# Fitting a minibinder to a bacterial formyltransferase

How does a small helical protein grip a surface where greasy side chains, exposed backbone and charges of both signs sit side by side? Covering the greasy parts pays, but any polar group buried along the way loses its water and needs a new partner. That is the problem at this site on phosphoribosylglycinamide formyltransferase from Staphylococcus epidermidis.

The target: MTNIAIFASGSGSNFENIVKHIQTGQLSGINVTALYTDNEGVPCIDRAKNLNIPIHINKPKDFSSKSLYEQHLLKLLSSEEVQWIVLAGYMRLVGQDLLQAYEGRILNIHPSLLPKFKGLDAIGQALESGDTVTGSTVHYVDSGMDTGEIIEQQQCDIKPDDTKEQLEDRVKHLEYELYPRVIAKIIK

The starting 90-residue minibinder: MTEEERAKILLKKIAEVQEEMIDFMQDNDVEGYLDGNGHPKEGTLLHELFKAFAKAMVAYNKGTIEEAEEKFKKLKKAFKKFKKDVKAKQ

This is the structural model for those sequences.
């Protein structure tokens, strides 16, 4: 049984999908100790309550530095014997305290075919680019913005008349297959 | 300074602006700039800011380093303008 923590800043749709895969037996050997969020009043909190997953709400602004914020998170992670951090819509750059403690054990999913369209609003970047394909990437986390080693990618089409919402939805459904598959492969 | 060195510096600067944008949006009431799906509402300075970010990243990926640096300057201007607008409404 491997303990993971899932980090999210907003919707929490990938968090919910991962937990449902675990609860239905599609993803075995994994225990989610808690949802970690940096925000109040966001949908990922409601999803965690509905799924009976413990919640840690810790806002970086309540700490005098990123280091002190991450040291607080590390106390919680250690008390829960968390072995892996799984980022699922976590909007903050991971700092040195988490990187050192969890070197090689932090995963992220990004809604583009990295190294293309790093950073925020990757769906909007893809629409702006004129490209005809995009996708999602699962990668290890390093100190950069979406620069860690790629584990697996999956592509989808950008259709000529896509709205941002249509493309976002297409990529999101692709992620619902991709992330549990990579988690099963990498986290044993 | 080589183009590779300039590109690494530029990406780091863009990442810093991104983190500042996230901090600002979490610390301030920006609901009036969002549509019902939580996306930047068309016609707002937040929408213009996200578009400026996208243009900077597209130029970084597909353009010259000079083009990317130019778009980064526009991104910084868009962020300053957005921040000023939010503060004026509080």
């Amino acid at each position: 049984m491997t303990n993971i923590a899932i980090f999210a800043s907003g919707s929490g749709s990938n968090f919910e999908n991962i937990v449902k895969h675990i609860q239905t037996g599609q993803l075995s050997g994994i225990n989610v100790t808690a949802l970690y969020t940096d925000n109040e009043g966001v949908p990922c909190i409601d999803r965690a309550k509905n799924l009976n997953i413990p919640i840690h709400i810790n806002k970086p602004k309540d700490f005098s530095s990123k280091s002190l914020y991450e040291q607080h998170l590390l106390k919680l992670l250690s008390s829960e014997e968390v072995q892996w951090i799984v980022l699922a819509g976590y909007m903050r750059l991971v700092g040195q305290d988490l990187l050192q403690a969890y070197e090689g054990r932090i995963l992220n999913i990004h809604p583009s075919l990295l190294p293309k369209f790093k950073g925020l609003d990757a769906i909007g970047q893809a629409l702006e680019s004129g490209d005809t394909v995009t996708g999602s990437t699962v990668h290890y986390v390093d100190s950069g913005m979406d620069t860690g080693e790629i584990i697996e990618q999956q592509q989808c089409d950008i259709k000529p008349d896509d709205t941002k919402e249509q493309l976002e939805d297409r990529v999101k459904h692709l992620e619902y297959e991709l992330y549990p598959r990579v988690i099963a492969k990498i986290i044993k | 300074m080589t183009e590779e060195e300039r590109a690494k510096i530029l990406l780091k600067k863009i990442a810093e602006v991104q983190e500042e944008m996230i901090d600002f949006m979490q610390d301030n009431d920006v609901e009036g700039y969002l549509d019902g799906n939580g996306h930047p509402k068309e016609g707002t300075l937040l929408h213009e800011l996200f578009k400026a970010f996208a243009k900077a990243m597209v130029a970084y990926n597909k353009g010259t380093i000079e083009e990317a640096e130019e778009k980064f300057k526009k991104l910084k201007k868009a962020f300053k303008k957005f921040k000023k607008d939010v503060k004026a409404k509080q």

Every structure and binding effect here is a computed prediction, not a measurement. Each round mutates the best design so far, and only improvements carry forward. Mutated positions always belong to the binder.

## Round 1

Does Q26->Y/H39->N/K62->Y strengthen or weaken the complex? Q26, in helix 1, hydrogen-bonds to target D38 and R92. Loop residue H39 meets target E165 and E168, and K62, in helix 2, engages target S129 and D131.

Prediction: Weakens it.

Y26 rests against target N39 and R92 without hydrogen bonds, binder N39 only grazes the surface, and Y62 bonds to target K116 and D131. The lost polar pairings may outweigh the new ones.

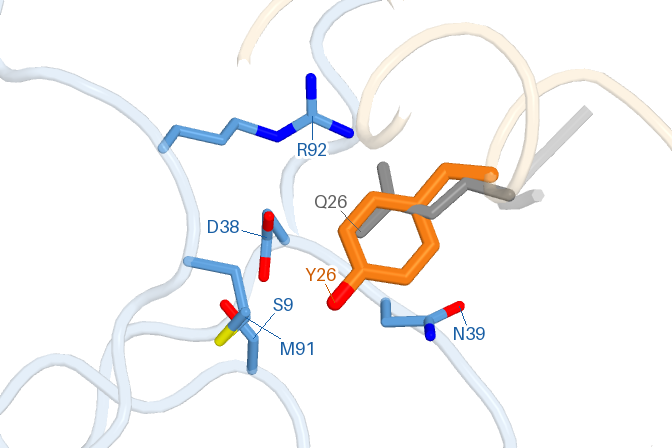
Q26->Y near target D38, N39 and R92, with the old side chain gray, the new one orange and target residues blue. Each close-up shows one of several predicted models, with close polar atoms joined by dashes; the discussion ignores those that don't recur across predictions.

## Round 2

Should we expect A54->N to improve the binder? A54, in helix 2, touches target Q125.

Prediction: No, expect no meaningful change.

N54 hydrogen-bonds to target D121 and touches G124 and Q125. The bond may only repay the cost of stripping water from the amide.

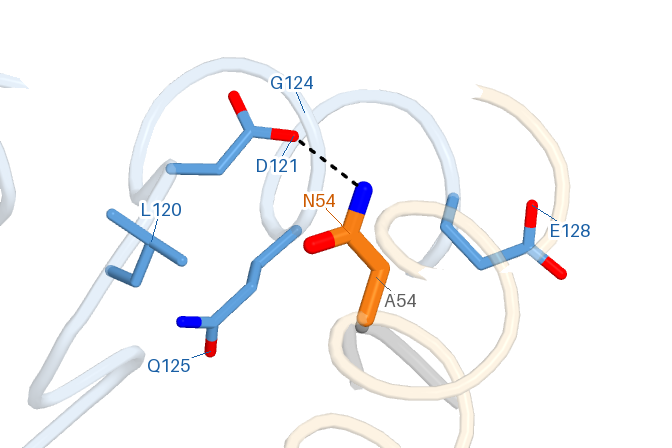
A54->N near target D121, G124 and Q125.

## Round 3

Does K51->R/A54->L/N61->D raise, lower or preserve binding? Along helix 2, K51 forms a salt bridge with target E128, A54 touches target Q125, and N61 skims the target loop around K116.

Prediction: Raises it. All three mutations carry forward.

R51 keeps the bridge, L54 spreads over target G124, Q125 and E128, and D61 settles against target K116 and F117. Broader nonpolar coverage and an acid beside a lysine could both help, but neither is tested alone.

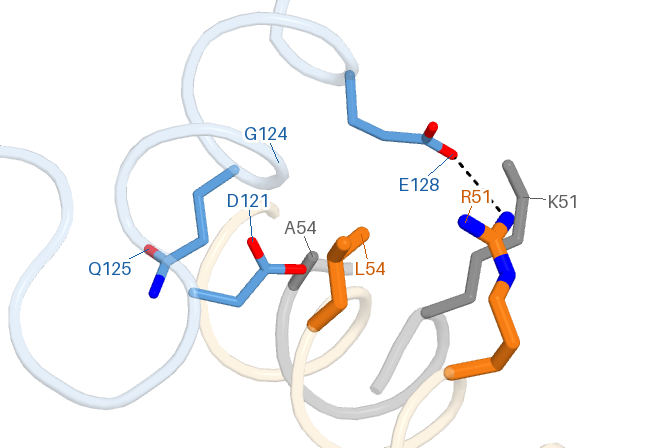
A54->L/K51->R near target G124, Q125 and E128.

## Round 4

Does E19->M/K87->L strengthen or weaken the complex? E19, in helix 1, pairs with target K66 and hydrogen-bonds to the backbone of target L93. K87, in helix 3, has no lasting target contact.

Prediction: Does neither.

M19 lies against target R92 and L93, so nonpolar contact may compensate for the lost polar bonds.

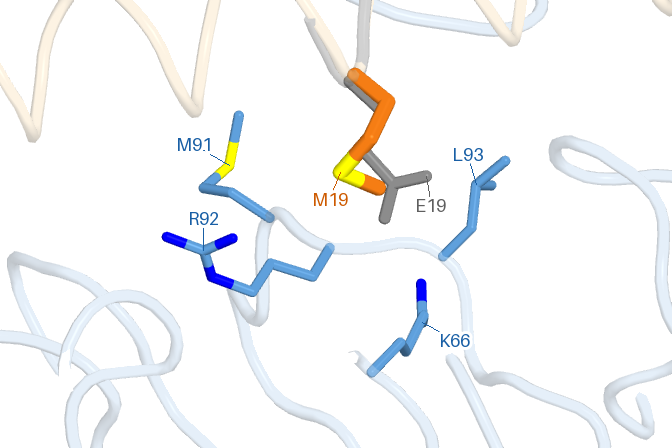
E19->M near target K66, R92 and L93.

## Round 5

Would Q18->V/V58->I improve the binder? Q18, in helix 1, lies over target G119 and L120 and hydrogen-bonds to the latter's backbone. V58, in helix 2, touches target Q125 and E128.

Prediction: No, expect a decline.

V18 touches target L120 and M145, but its side chain cannot hydrogen-bond. I58, although larger than valine, loses steady contact. Either loss could be responsible.

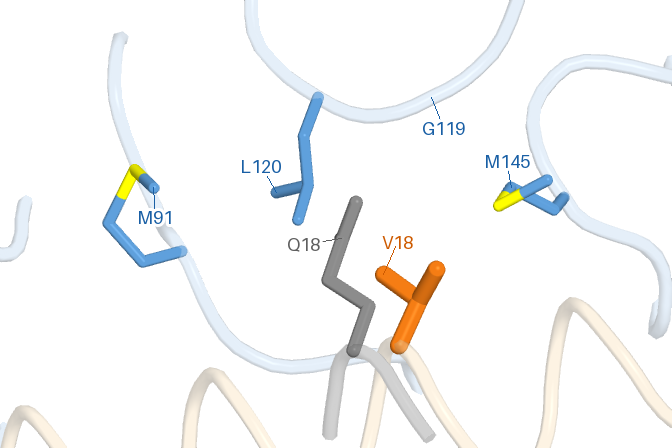
Q18->V near target G119, L120 and M145.

## Round 6

Does L11->Q/A15->L/K62->R raise, lower or preserve binding? In helix 1, L11 leans on target K118, and A15 on target L93 and M145. K62 forms a salt bridge with target D131.

Prediction: Lowers it sharply.

The binder shifts, Q11 and R62 disengage, and L15 touches target L93. Leucine may be too bulky for alanine's space, though the other mutations could also drive the move.

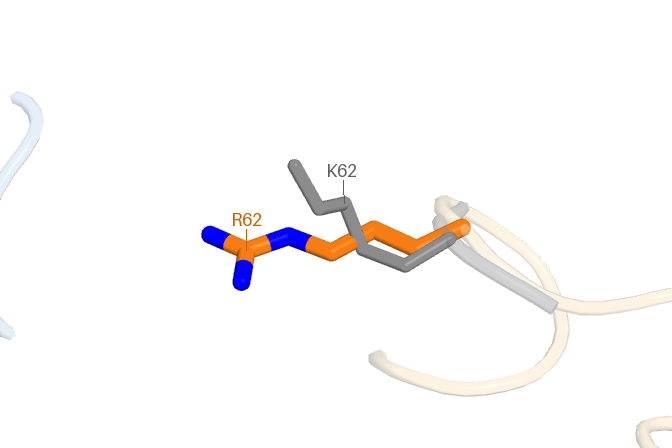
K62->R, with the old binder overlaid on the new pose and no target residue close enough to draw.

## Round 7

Does R51->L strengthen or weaken the complex? R51 forms a salt bridge with target E128.

Prediction: Does neither, so R51 stays.

L51 makes no stable target contact. The bridge therefore seems dispensable, perhaps because water satisfies these charges about as well as they satisfy each other.

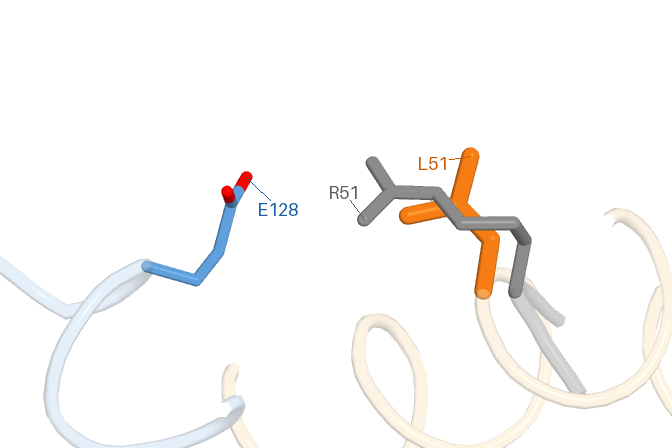
R51->L near target E128.

## Round 8

If we introduce Q26->N/N37->H/K62->Q, should the binder improve? Q26 hydrogen-bonds to target N39 and R92, loop residue N37 has no steady partner, and K62 pairs with target D131.

Prediction: No, expect a large decline.

H37 gains a hydrogen bond to target E165, but N26 holds only target N39, and Q62 disengages. Shorter reach at 26 and lost charge at 62 are both plausible causes.

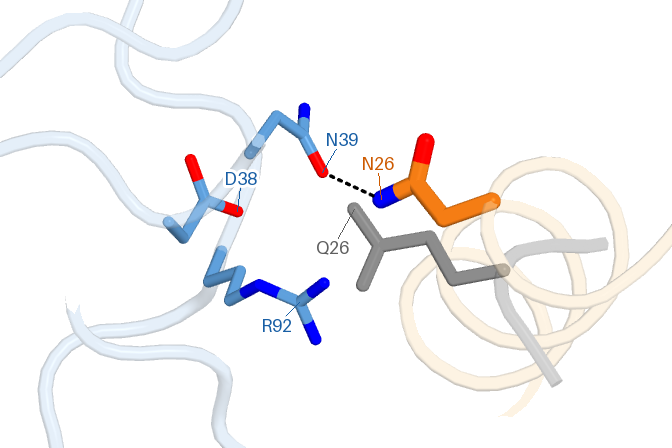
Q26->N near target D38, N39 and R92.

## Round 9

Does E3->D/K71->R raise, lower or preserve binding? Neither E3, in helix 1, nor K71, in helix 3, consistently touches the target.

Prediction: Raises it slightly. Both mutations carry forward.

The new residues also stay off the interface. Q26 gains a bond to target D38 and F53 meets target G119, but both did so in round 7 without benefit. The contacts do not explain this small gain.

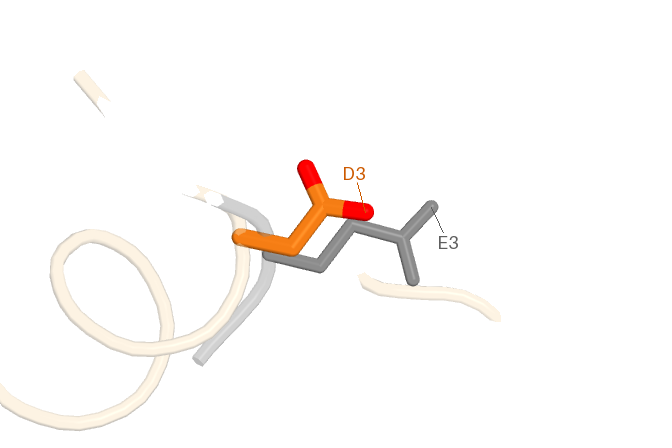
E3->D, with no target residue close enough to draw.

## Round 10

Does R51->K/V58->I/D61->F strengthen or weaken the complex? R51 pairs with target E128, V58 touches target Q125 and E128, and D61 sits against target K116 and F117.

Prediction: Weakens it greatly.

K51 loses the bridge, I58 keeps only target Q125, and F61 meets target F117 and K118. Since the bridge seems dispensable, suspicion falls on the fit at 58 or the loss of an acid near lysines.

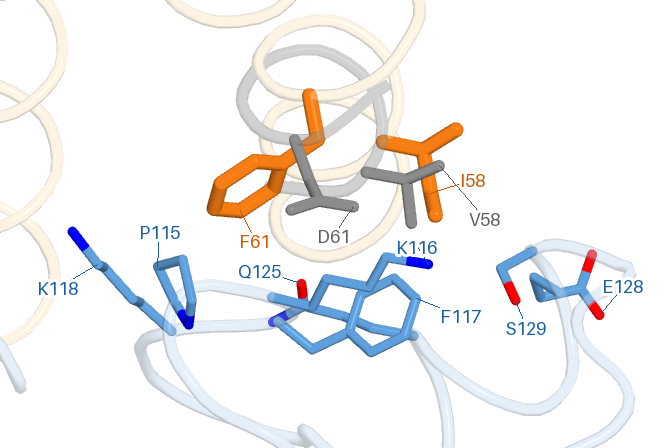
D61->F/V58->I near target K116, F117, K118 and Q125.

## Round 11

Should we expect F53->W to improve the binder? F53, in helix 2, covers target G119 and L120.

Prediction: Yes, improvement expected. W53 carries forward.

Tryptophan keeps those contacts and adds a hydrogen bond to the backbone of target L120. Its ring NH, which phenylalanine lacks, probably lets it cover the loop while also satisfying a backbone carbonyl.

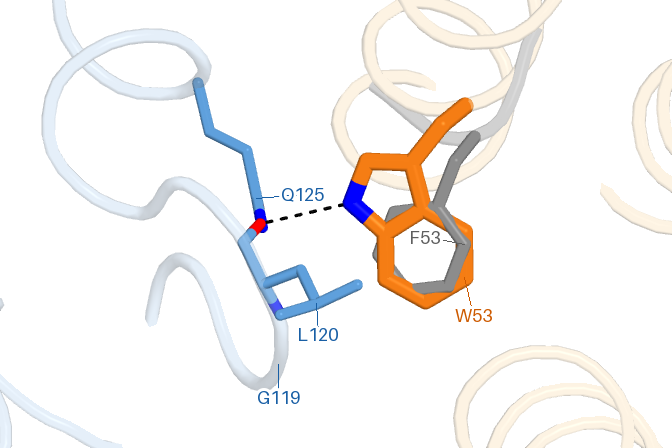
F53->W near target G119, L120 and Q125.

## Round 12

Does L11->I raise, lower or preserve binding? L11 rests against target K118.

Prediction: Lowers it sharply.

I11 loses that contact and merely brushes target M145. Isoleucine is as greasy as leucine but branches closer to the backbone, so shape appears to matter here.

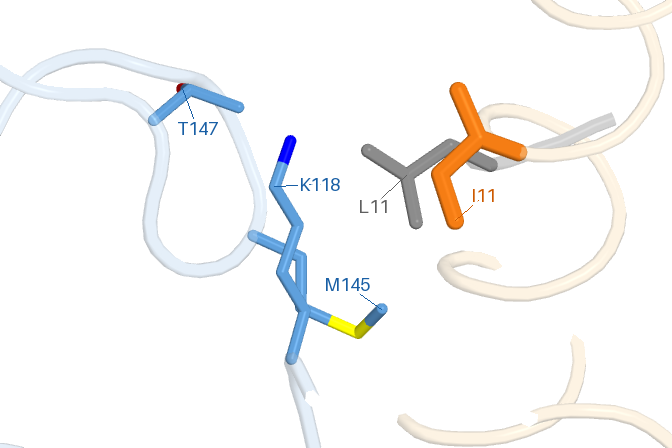
L11->I near target K118, M145 and T147.

## Round 13

Does Q18->Y/M57->Y strengthen or weaken the complex? Q18 hydrogen-bonds to the backbone of target L120, and M57, in helix 2, touches target Q125.

Prediction: Weakens it greatly.

The binder moves, with Y18 bonding to the target backbone at M91 and Y57 at M145. L11 and A15 lose their holds on target K118 and M145. The larger rings may gain their bonds at the expense of the overall fit.

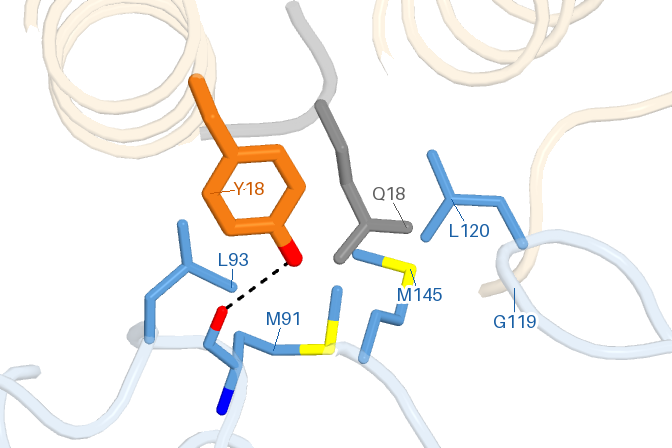
Q18->Y near target M91, L93 and L120.

## Round 14

Would Q26->E/R51->K/W53->F improve the binder? Q26 bonds to target N39 and R92, R51 to target E128, and W53 to the backbone of target L120.

Prediction: No, expect a large decline.

E26 pairs with target R92 and touches target K61, but K51 disengages and F53 lacks the backbone bond. Undoing round 11 probably accounts for part of the loss.

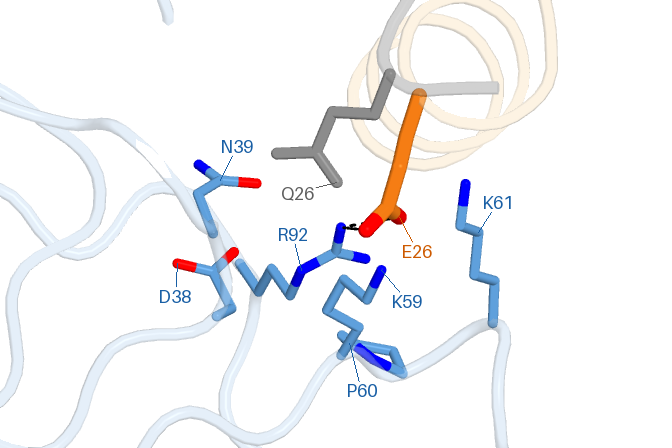
Q26->E near target N39, K61 and R92.

## Round 15

Does H39->K/V58->E/D61->K raise, lower or preserve binding? H39 grazes target E165, V58 touches target Q125, E128 and S129, and D61 meets target K116 and F117.

Prediction: Lowers it sharply.

The binder cannot be placed reliably, so its new contacts are unknown. Repulsion is a reasonable guess, since the old arrangement would put E58 near target E128 and binder K61 near target K116.

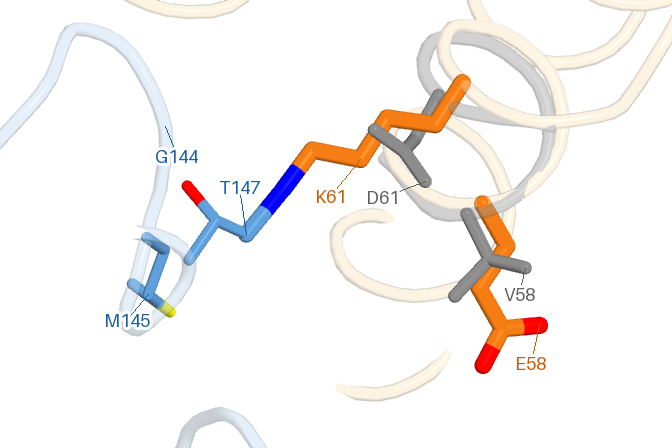
D61->K/V58->E, with the old binder overlaid on the new pose near target G144, M145 and T147.

## Round 16

Does Q26->Y/R51->K/A88->K strengthen or weaken the complex? Q26 bonds to target N39 and R92, and R51 to target E128. A88, in helix 3, has no steady partner.

Prediction: Weakens it.

Y26 still hydrogen-bonds to target N39 but only leans on R92, while K51 and K88 make no lasting contact. As in round 1, losing the bond to that arginine may contribute.

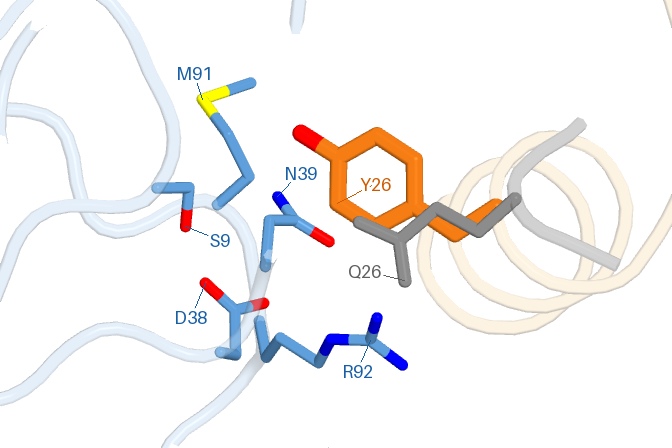
Q26->Y near target D38, N39 and R92.

## Round 17

If we introduce A15->I/E19->D/H39->Y, should the binder improve? A15 touches target M145, E19 meets target K66 and L93, and H39 grazes target E165.

Prediction: No, expect a large decline.

I15 keeps target M145, D19 keeps target K66 but loses L93, and Y39 bonds to target E168. Binder L11, Q18 and I22 all lose contacts, suggesting that bulk at 15 or shorter reach at 19 unsettles helix 1.

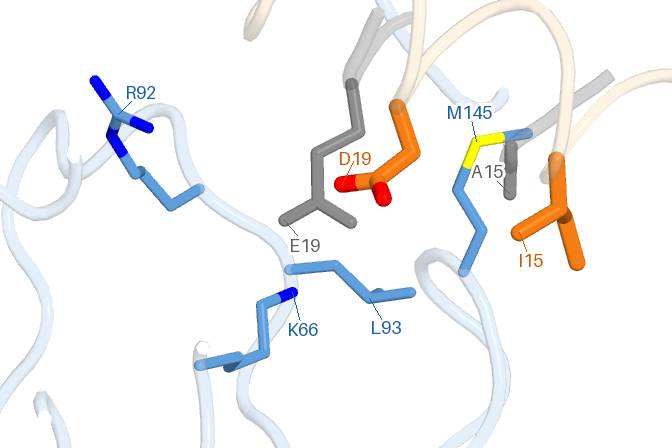
E19->D/A15->I near target K66, L93 and M145.

## What this target wants

The best design carries E3->D/K51->R/F53->W/A54->L/N61->D/K71->R. It is predicted to be far better than the start, with a confidently modelled interface.

Its sequence: MTDEERAKILLKKIAEVQEEMIDFMQDNDVEGYLDGNGHPKEGTLLHELFRAWLKAMVAYDKGTIEEAEERFKKLKKAFKKFKKDVKAKQ

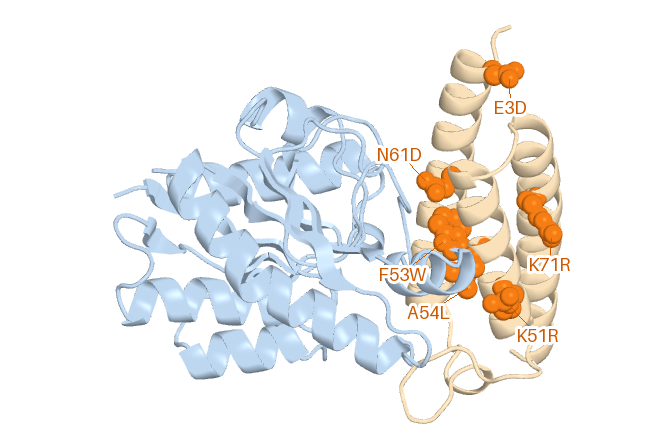
The final complex, with the target pale blue, the binder pale orange and side chains that differ from the start as orange spheres.

The predictions favor covering the target loop at G119 and L120 while hydrogen-bonding to its backbone. Binder Q18 and W53 both do this, and tryptophan is the only gain traced to a single mutation. Leucine at 11, against target K118, also has direct support, since even isoleucine fares far worse.

Other preferences are less certain because they come from combined mutations. Helix 1 appears to want a small residue at 15 and glutamine at 26. Its I22, on target M91 and L120, and D23, paired with target R92, are untested. Helix 2 appears to want leucine at 54 and valine at 58 over target Q125, aspartate at 61 beside target K116, and lysine at 62 opposite target D131.

The salt bridges from binder positions 19 and 51 look negotiable. What the predictions discourage is extra bulk at 15, 18, 57 or 58, charges facing like charges, and new hydrogen bonds bought at the cost of the existing fit.